# Tuning an antibody Fv against a Streptomyces SsgA family regulator

A tryptophan on a β-strand was the most distinctive residue of the target site, which combined aromatic and aliphatic side chains with several acidic and basic ones. The target was an SsgA family sporulation/cell division regulator from Streptomyces, and the binder was an antibody Fv.

Target sequence: MRNLRQPAVVACRMLVRLLFDDEWIQPVSADLIYDSTDPYAVCMAFHAAGDSVVCWVFARDLLIGGRSRCTGEGDIRVWPSARGGLNEVCVQLRPGGEAERVVLVASARSVEAFLHRTLEAVPAGTETGHLDLDDLADQLLNRPGWPHG

Starting Fv: VH: DVQLQESGPSLVKPSQTLSLTCSVTGDSITNQPWSWIRKFPGNRLEYMGFVYNKVFKNYNPSLKSRISITRDTSKNQYYLDLNSVTTEDTATYYCANMARGYWGQGTLVTVSA VL: DIVLTQSPATLSVTPGNSVSLSCRASQSVEYHLHWYQQKSHESPRLLIKYVSELESGIPSRFSGSGSGTDFTLSINSVETEDFGMYFCQQFFYGTLTFGGGTKLEIK

In silico complex, binder last:
């Protein structure tokens, strides 16, 4: 069944670096994913050893603001960093539970490219319009039974 | 004082699994990356991989499905399993926290029939 | 994988003289390069991090320079304790890789 409205999905594979004590960097692979049907959120997906994928969901606004200042909500913190003349964005997560946290570093350019694509799909301040369209589509799909006939 | 100590067999037969333990004292293994590195005859070093937690770990692609690095936080230990070894796996194996500069003394493992 | 090529393979030097060791990467690693020292019967020791930052406790006669694909470790006035193997190591992309090493030995 084709719908008249289709979600826009933005995905970006990027190298994310594990940071410990501000000194250690170990590259790991991640995907940043944005789905216009959940317009306030982004997912950072990590490909664990084997075939498991772990997704961490947080507000797009944390990532937007975290390029220039420390932002945070719950167990998520995002802040800018510079080293060696390269601009980076740091993200602190608790991906395996409360006892363990990680700090991940991504290039600011990669984060900006991802966010640019998400903002083309759903501009800042227009997110509720995409929720309203989804609600209307759901109402049409769930309307009371019509007589056939 | 943080100390890392490798333990396991010094001799393994071809086609078997090489299993090593790194015991860490003086610090918790949580919230830190833990690696295995090996040094071949002829002094070439190879990074084998690391474990941080269930999500963040990575292995050298040359070792692919042969390698597993795991940890047990209740014992403060982490482990190397290398399957289907050949004589080319003869090396000195080091456990390390490269972020903190902590290394074990290394253990020579010989793969021989 | 990123290949690190170190040269020379062996460098013979009289104590008191200065030397430079080369590390060349097959593609840019930006500033994501460390130098390690390994003496006989010892584990590797981090010497210089991020191209040029000396690790705590490392003598000031060691220095590092370079960027991108070409890196140099310099030792001013080599001392007898400096003889051994030297490895560069990248952490920019893929798995971590080490160079093949340079053996620094007494002339």
């Amino acid at each position: 069944m084709r719908n008249l409205r289709q979600p826009a999905v933005v995905a970006c594979r990027m190298l994310v670096r594990l940071l410990f004590d501000d000194e250690w960097i170990q590259p790991v692979s991640a995907d940043l994913i944005y789905d216009s049907t959940d317009p306030y959120a982004v997912c950072m997906a990590f490909h664990a050893a084997g075939d498991s994928v772990v997704c961490w969901v947080f507000a797009r606004d944390l990532l937007i603001g975290g390029r220039s200042r420390c932002t945070g909500e719950g167990d998520i913190r995002v802040w800018p960093s510079a080293r060696g003349g390269l601009n980076e964005v740091c993200v602190q997560l608790r991906p395996g539970g409360e006892a363990e946290r990680v700090v991940l570093v991504a290039s600011a350019r990669s984060v900006e490219a991802f966010l640019h694509r998400t903002l083309e799909a759903v501009p800042a301040g227009t997110e509720t319009g995409h929720l309203d369209l989804d609600d209307l589509a759901d109402q049409l799909l769930n309307r009371p039974g019509w007589p056939h006939g | 004082d943080v100390q890392l100590q490798e333990s396991g067999p010094s001799l393994v037969k071809p086609s078997q699994t090489l299993s090593l333990t790194c015991s860490v004292t003086g610090d918790s293994i949580t919230n830190q990356p833990w690696s295995w590195i090996r040094k071949f005859p002829g002094n070439r070093l190879e990074y084998m991989g690391f474990v941080y937690n269930k999500v963040f770990k990575n292995y050298n692609p040359s070792l692919k499905s042969r390698i597993s690095i795991t940890r047990d936080t209740s014992k403060n230990q982490y482990y190397l399993d290398l399957n289907s070894v050949t004589t080319e796996d003869t090396a000195t194996y080091y456990c390390a926290n490269m972020a903190r500069g902590y290394w074990g003394q290394g253990t020579l493992v010989t793969v021989s029939a | 994988d990123i290949v690190l090529t170190q040269s020379p393979a062996t460098l013979s030097v009289t104590p008191g003289n200065s030397v430079s060791l080369s590390c060349r990467a097959s593609q840019s690693v930006e500033y994501h390069l460390h130098w390690y020292q390994q003496k006989s019967h010892e584990s590797p020791r981090l010497l210089i991090k991020y191209v040029s930052e000396l690790e705590s406790g490392i003598p000031s006669r060691f220095s590092g320079s370079g960027s991108g694909t070409d890196f140099t470790l310099s030792i001013n006035s080599v001392e007898t304790e400096d003889f051994g193997m030297y490895f560069c190591q990248q952490f920019f992309y893929g798995t971590l890789t080490f160079g093949g090493g340079t053996k620094l030995e007494i002339k």

All structures and effects on binding described here came from a structure prediction model, not from experiment. Each candidate was built on and compared with the reference, the best design up to that point. Binder residues are marked VH or VL, and unmarked residues belong to the target. Numbering runs sequentially along each chain rather than following an antibody scheme.

## 1. VH p.Pro33Tyr

VH Pro33, in CDR-H1, rested against the target's Phe20 and Trp24. With tyrosine in its place, the candidate ranked far worse and could not be placed confidently on the target. The large ring probably did not fit where the compact proline had been.

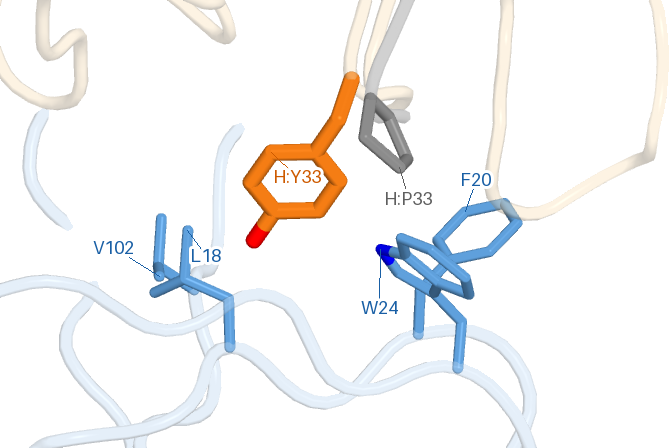
VH p.Pro33Tyr, with the old side chain in gray, the new one in orange, and target Leu18, Phe20, Trp24 and Val102 in blue. Only one of the repeated predictions is pictured each time, with dashes for its possible hydrogen bonds; the description keeps to bonds found in a majority of the models.

## 2. VL p.Glu30Asp

This mutation shortened an acidic CDR-L1 residue that only grazed Leu86. The ranking hardly moved, and the reference was kept. Aspartate grazed Leu86 too, suggesting a peripheral position, while VL Tyr93 gained a contact with Leu15.

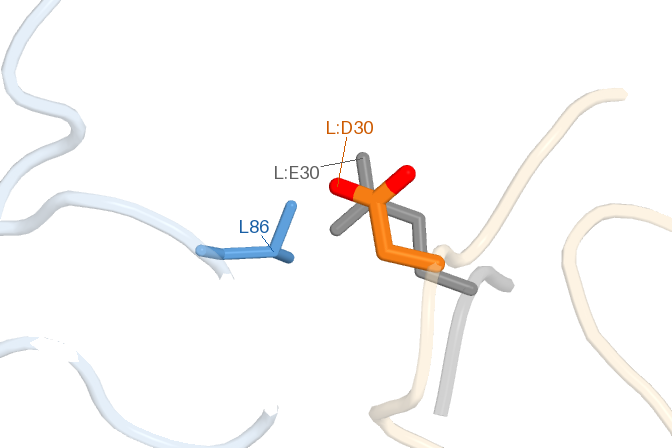
VL p.Glu30Asp beside target Leu86.

## 3. VH p.Phe50Gln

VH Phe50, in CDR-H2, lay against Leu18, Gln26 and Val28. The glutamine candidate ranked level with the reference and was not adopted. Its amide hydrogen-bonded to Gln26, while VH Tyr47 lost its own bond to that residue. New contacts with Ile25 and Trp24 elsewhere may have helped offset the missing ring.

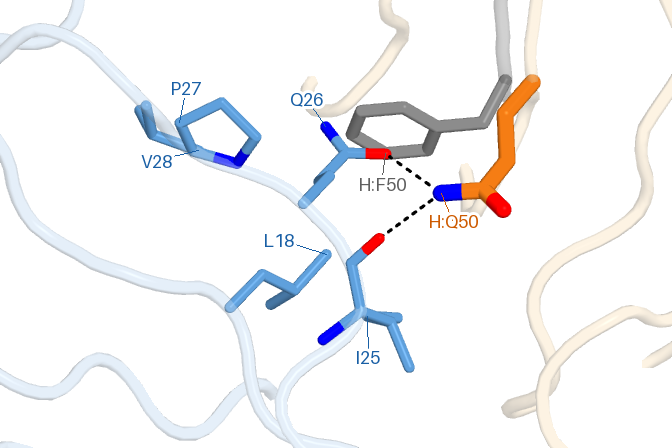
VH p.Phe50Gln with target Leu18 and Ile25 through Val28.

## 4. VH p.Phe50Ser

Serine replaced the same phenylalanine over Leu18, Gln26 and Val28. By the model, this candidate was far less likely to bind, and no reliable pose emerged. Since glutamine had been tolerated, polarity alone was an unlikely cause. Serine was probably too short to fill the space.

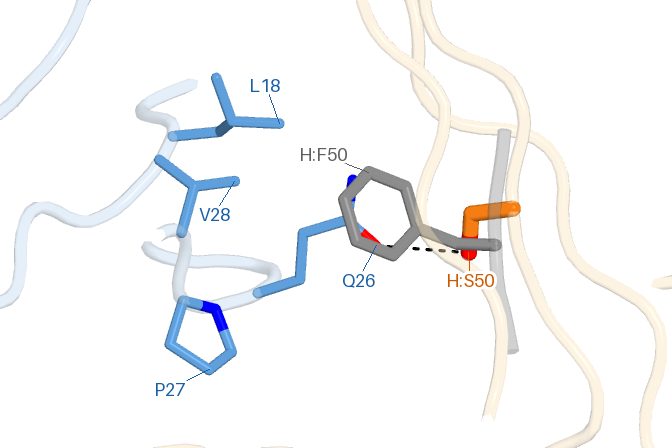
VH p.Phe50Ser with target Leu18, Gln26, Pro27 and Val28.

## 5. VL p.Leu96Lys

In CDR-L3, VL Leu96 touched Gln26 and Pro27. Lysine there ranked lower, so leucine stayed. The pose was too uncertain to assign contacts, but the cost of partly burying a charge was a plausible explanation.

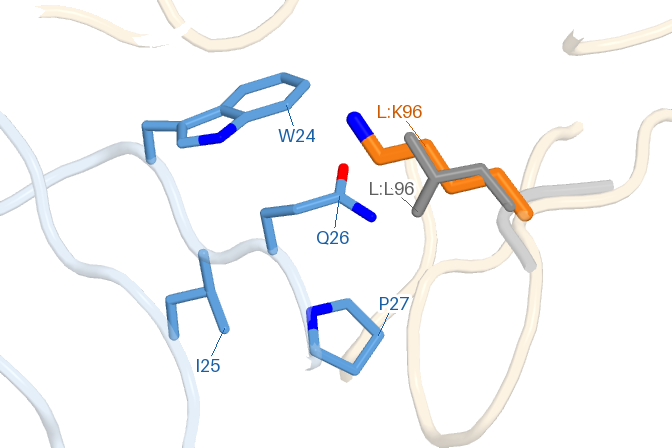
VL p.Leu96Lys laid onto the reference pose, with target Trp24 through Pro27.

## 6. VH p.Asn31Gly

VH Asn31 of CDR-H1 made only glancing contact with Phe20, Ala99, Glu100 and Arg101. Removing its side chain was predicted to stabilize the complex, and the candidate became the reference.

Glycine merely brushed Ala99, but contacts shifted elsewhere. VH Tyr52 exchanged Leu18 for Glu100, VH Phe56 picked up Leu18, and VH Gln32 and VH Arg100 lost their packing against Phe20. Glycine allows backbone angles that other residues resist, so it may have let the loop settle more comfortably.

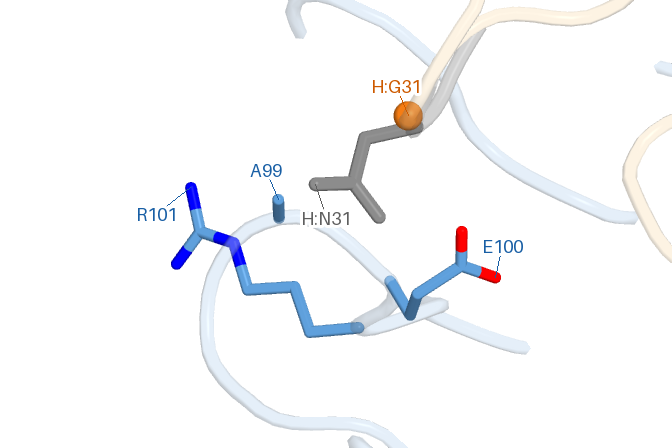
VH p.Asn31Gly near target Ala99, Glu100 and Arg101.

## 7. VH p.Asn58Gln

VH Asn58, in CDR-H2, hydrogen-bonded to the backbone of Pro27. Glutamine, longer by one methylene, ranked higher and was carried forward. It bonded to Gln26 instead, while VL Leu96 gained contact with Trp24 and VH Phe50 lost Val28. The extra reach probably suited this stretch of the target.

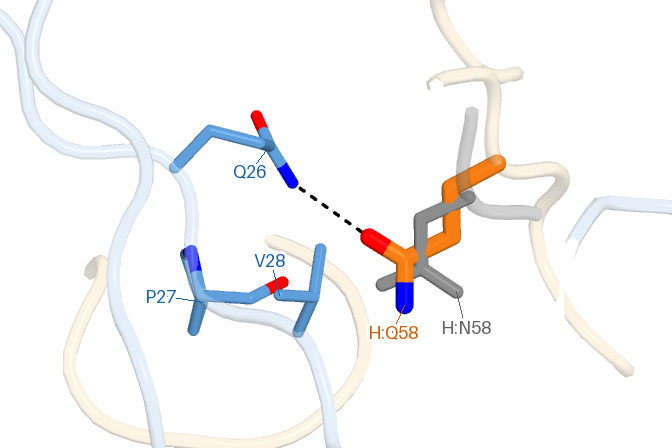
VH p.Asn58Gln with target Gln26, Pro27 and Val28.

## 8. VL p.Tyr93Phe

This mutation removed the hydroxyl from a CDR-L3 ring that leaned on Leu15. The rank was essentially unchanged, and tyrosine was retained. Phenylalanine made the same contact, implying that the ring sufficed. VH Gln58 also traded its Gln26 hydrogen bond for packing against Val28, which cast doubt on that bond as the source of the previous gain.

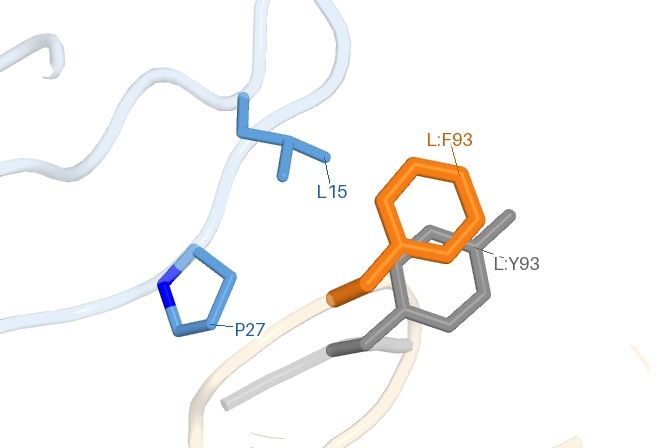
VL p.Tyr93Phe with target Leu15 and Pro27.

## 9. VH p.Phe50Met + VL p.Phe91Leu

Two aromatic residues were replaced together: VH Phe50, which now touched Leu18 and Gln26, and VL Phe91 of CDR-L3, which touched Ile25. The pair ranked better, and both mutations entered the reference.

VH Met50 only skimmed Leu18 and Gln26, whereas VL Leu91 packed against Trp24 and hydrogen-bonded through its backbone to Arg17. Elsewhere, VH Tyr52 regained Leu18 and VH Asn53 bonded to the backbone of Glu100. Less rigid hydrophobic side chains may have improved the fit, but neither mutation was tried alone, so neither could take the credit.

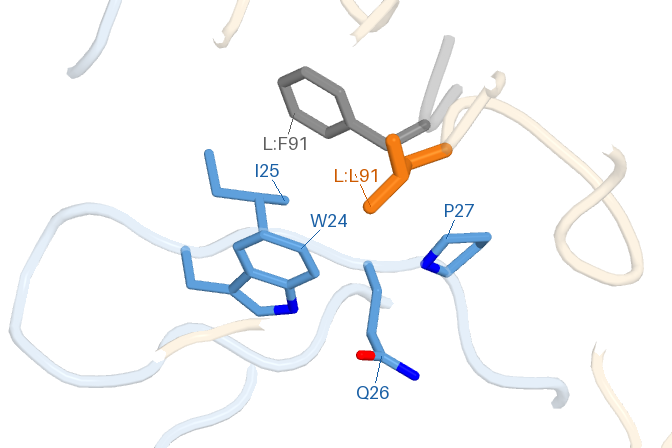
VL p.Phe91Leu with target Trp24 through Pro27.

## 10. VH p.Arg100Tyr

VH Arg100, in CDR-H3, lay against Phe20 and formed a salt bridge with Asp21. Tyrosine was predicted to destabilize the complex severely and was discarded. It still touched both residues and hydrogen-bonded to Asp21, but VH Met98 and VH Ala99 lost contact with Trp24. The missing positive charge, a loop disturbed by the rigid ring, or both could have been responsible.

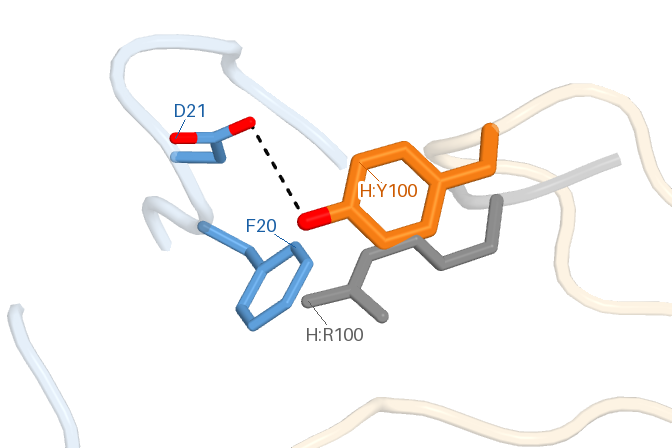
VH p.Arg100Tyr with target Phe20 and Asp21.

## 11. VH p.Phe56Val

VH Phe56 of CDR-H2 covered a hydrophobic patch formed by Leu18, Val28, Phe46, Val102 and Leu104. The valine candidate was more likely to bind, by the model, and took over as the reference.

Valine kept Val28, Phe46 and Val102. Beside it, VH Val55 reached Phe46, and the backbone of VH Lys57 formed hydrogen bonds with Ser29. A smaller, β-branched residue may have let the loop approach more closely while still covering much of the patch.

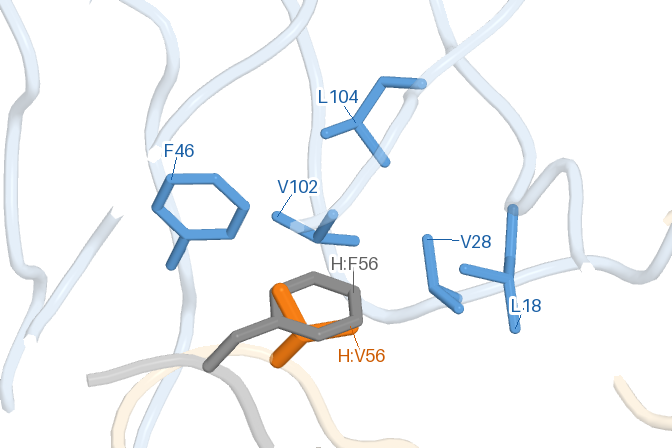
VH p.Phe56Val with target Leu18, Val28, Phe46, Val102 and Leu104.

## 12. VH p.Lys57Asn

Asparagine replaced VH Lys57, the CDR-H2 residue whose backbone bonded to Ser29. The candidate ranked about the same, leaving the reference in place. VH Asn57 lacked those bonds and only brushed Val28, His47 and Ala48. New contacts from VH Asn53 and VH Lys54 to Pro95, and from VH Thr30 to Ala99, may have compensated.

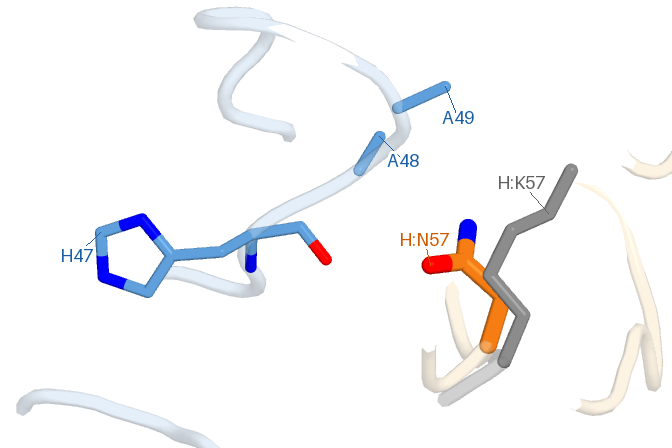
VH p.Lys57Asn near target His47, Ala48 and Ala49.

## 13. VH p.Lys57Ile

Hydrophobic isoleucine was next substituted for the lysine bonded to Ser29. It made no appreciable difference to the rank and was not kept. Isoleucine scarcely reached His47, and the Ser29 bonds again gave way to contacts elsewhere with Pro95 and Ala99. The loop appeared to have two comparable arrangements.

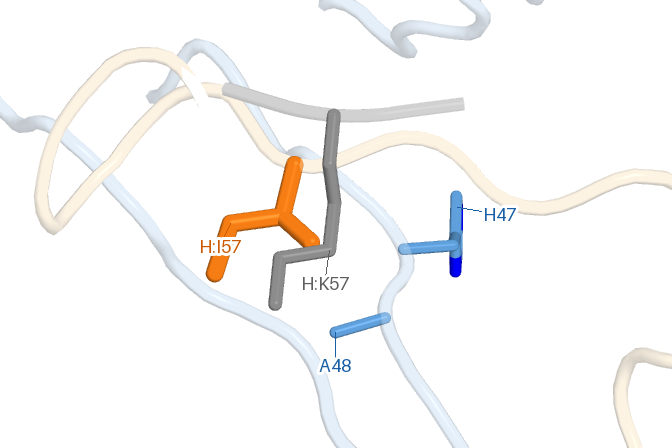
VH p.Lys57Ile near target His47 and Ala48.

## 14. VH p.Tyr52Glu + VH p.Gln58Ala

Both mutations fell in CDR-H2. VH Tyr52 nestled against Leu18, Phe20 and Val102 and hydrogen-bonded to the backbone of Arg101, while VH Gln58 rested on Pro27 and Val28. The candidate ranked far lower, and the model found no dependable pose. A carboxylate facing hydrophobic residues was probably costly, but alanine also shortened a contacting side chain, and the two effects could not be separated.

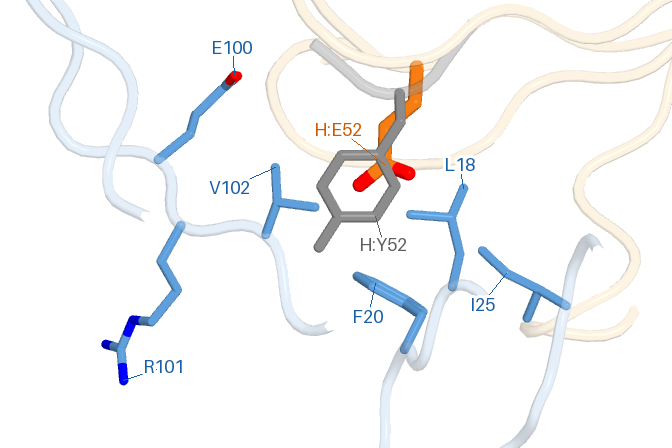
VH p.Tyr52Glu with target Leu18, Phe20, Ile25 and Glu100 through Val102.

## 15. VH p.Lys57Thr

Threonine offered a small hydroxyl-bearing side chain where VH Lys57 had paired with Ser29. It ranked on a par with the reference, which was retained. VH Thr57 hydrogen-bonded to the backbone of His47, and the contacts with Pro95 and Ala99 reappeared. The tolerance of three dissimilar replacements suggested that this side chain mattered little.

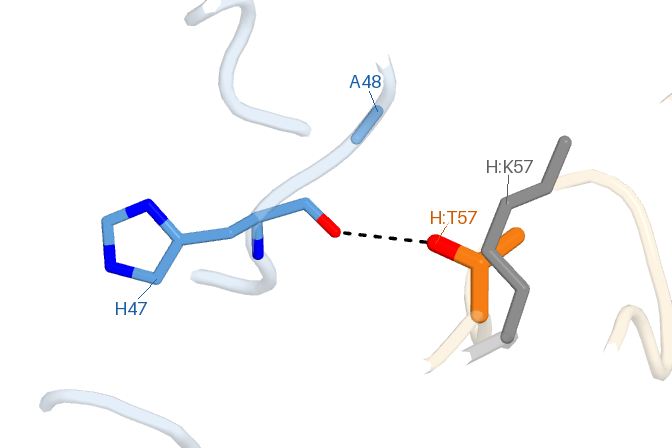
VH p.Lys57Thr near target His47 and Ala48.

## 16. VH p.Arg100Lys

Lysine preserved the charge of VH Arg100, the partner of Phe20 and Asp21. Predicted binding was about the same, and arginine stayed. Lysine kept the Phe20 contact but made no salt bridge. Loss of that bridge alone was therefore unlikely to explain the tyrosine result, and a flexible, positive side chain seemed to be enough.

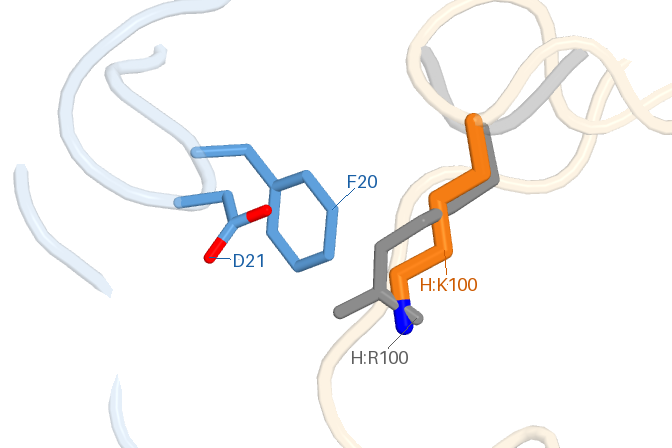
VH p.Arg100Lys with target Phe20 and Asp21.

## The final design and what the predictions favored

Candidate 11 was the best overall, carrying VH p.Asn31Gly + VH p.Phe50Met + VH p.Phe56Val + VH p.Asn58Gln + VL p.Phe91Leu. It ranked far better than the starting Fv, and its interface was predicted with confidence.

Final Fv: VH: DVQLQESGPSLVKPSQTLSLTCSVTGDSITGQPWSWIRKFPGNRLEYMGMVYNKVVKQYNPSLKSRISITRDTSKNQYYLDLNSVTTEDTATYYCANMARGYWGQGTLVTVSA VL: DIVLTQSPATLSVTPGNSVSLSCRASQSVEYHLHWYQQKSHESPRLLIKYVSELESGIPSRFSGSGSGTDFTLSINSVETEDFGMYFCQQLFYGTLTFGGGTKLEIK

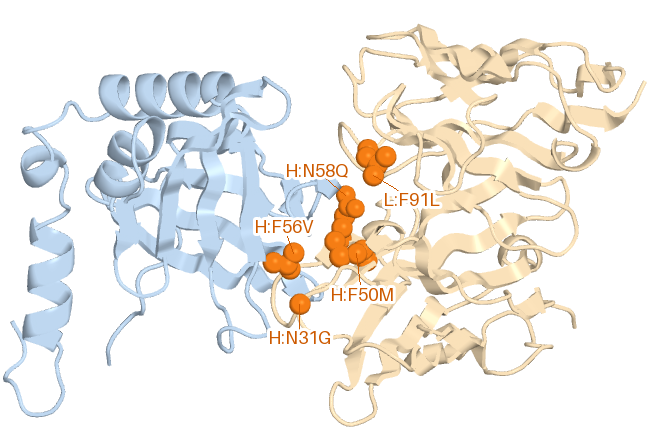
The final complex, with the target in pale blue, the binder in pale orange, and side chains that differ from the start as orange spheres.

The predictions favored close hydrophobic packing over two target surfaces. VH Pro33, VH Met98, VH Ala99 and VL Leu91 gathered around Phe20 and Trp24, while VH Tyr52, VH Val55 and VH Val56 together covered Leu18, Val28, Phe46 and Val102. Salt bridges joined VH Arg100 to Asp21, VH Arg71 to Glu100 and VL Lys49 to Glu23, although the last two were never probed by mutation.

The model preferred glycine at VH 31, valine at VH 56, glutamine at VH 58 and a long, positive side chain at VH 100. Methionine at VH 50 and leucine at VL 91 were favored as a pair. VH 57 accepted varied chemistry, and VL 30 and VL 93 accepted conservative changes. The predictions argued against a bulky ring at VH 33 or VH 100, a very short side chain at VH 50, a positive charge at VL 96, and an acid at VH 52 combined with alanine at VH 58.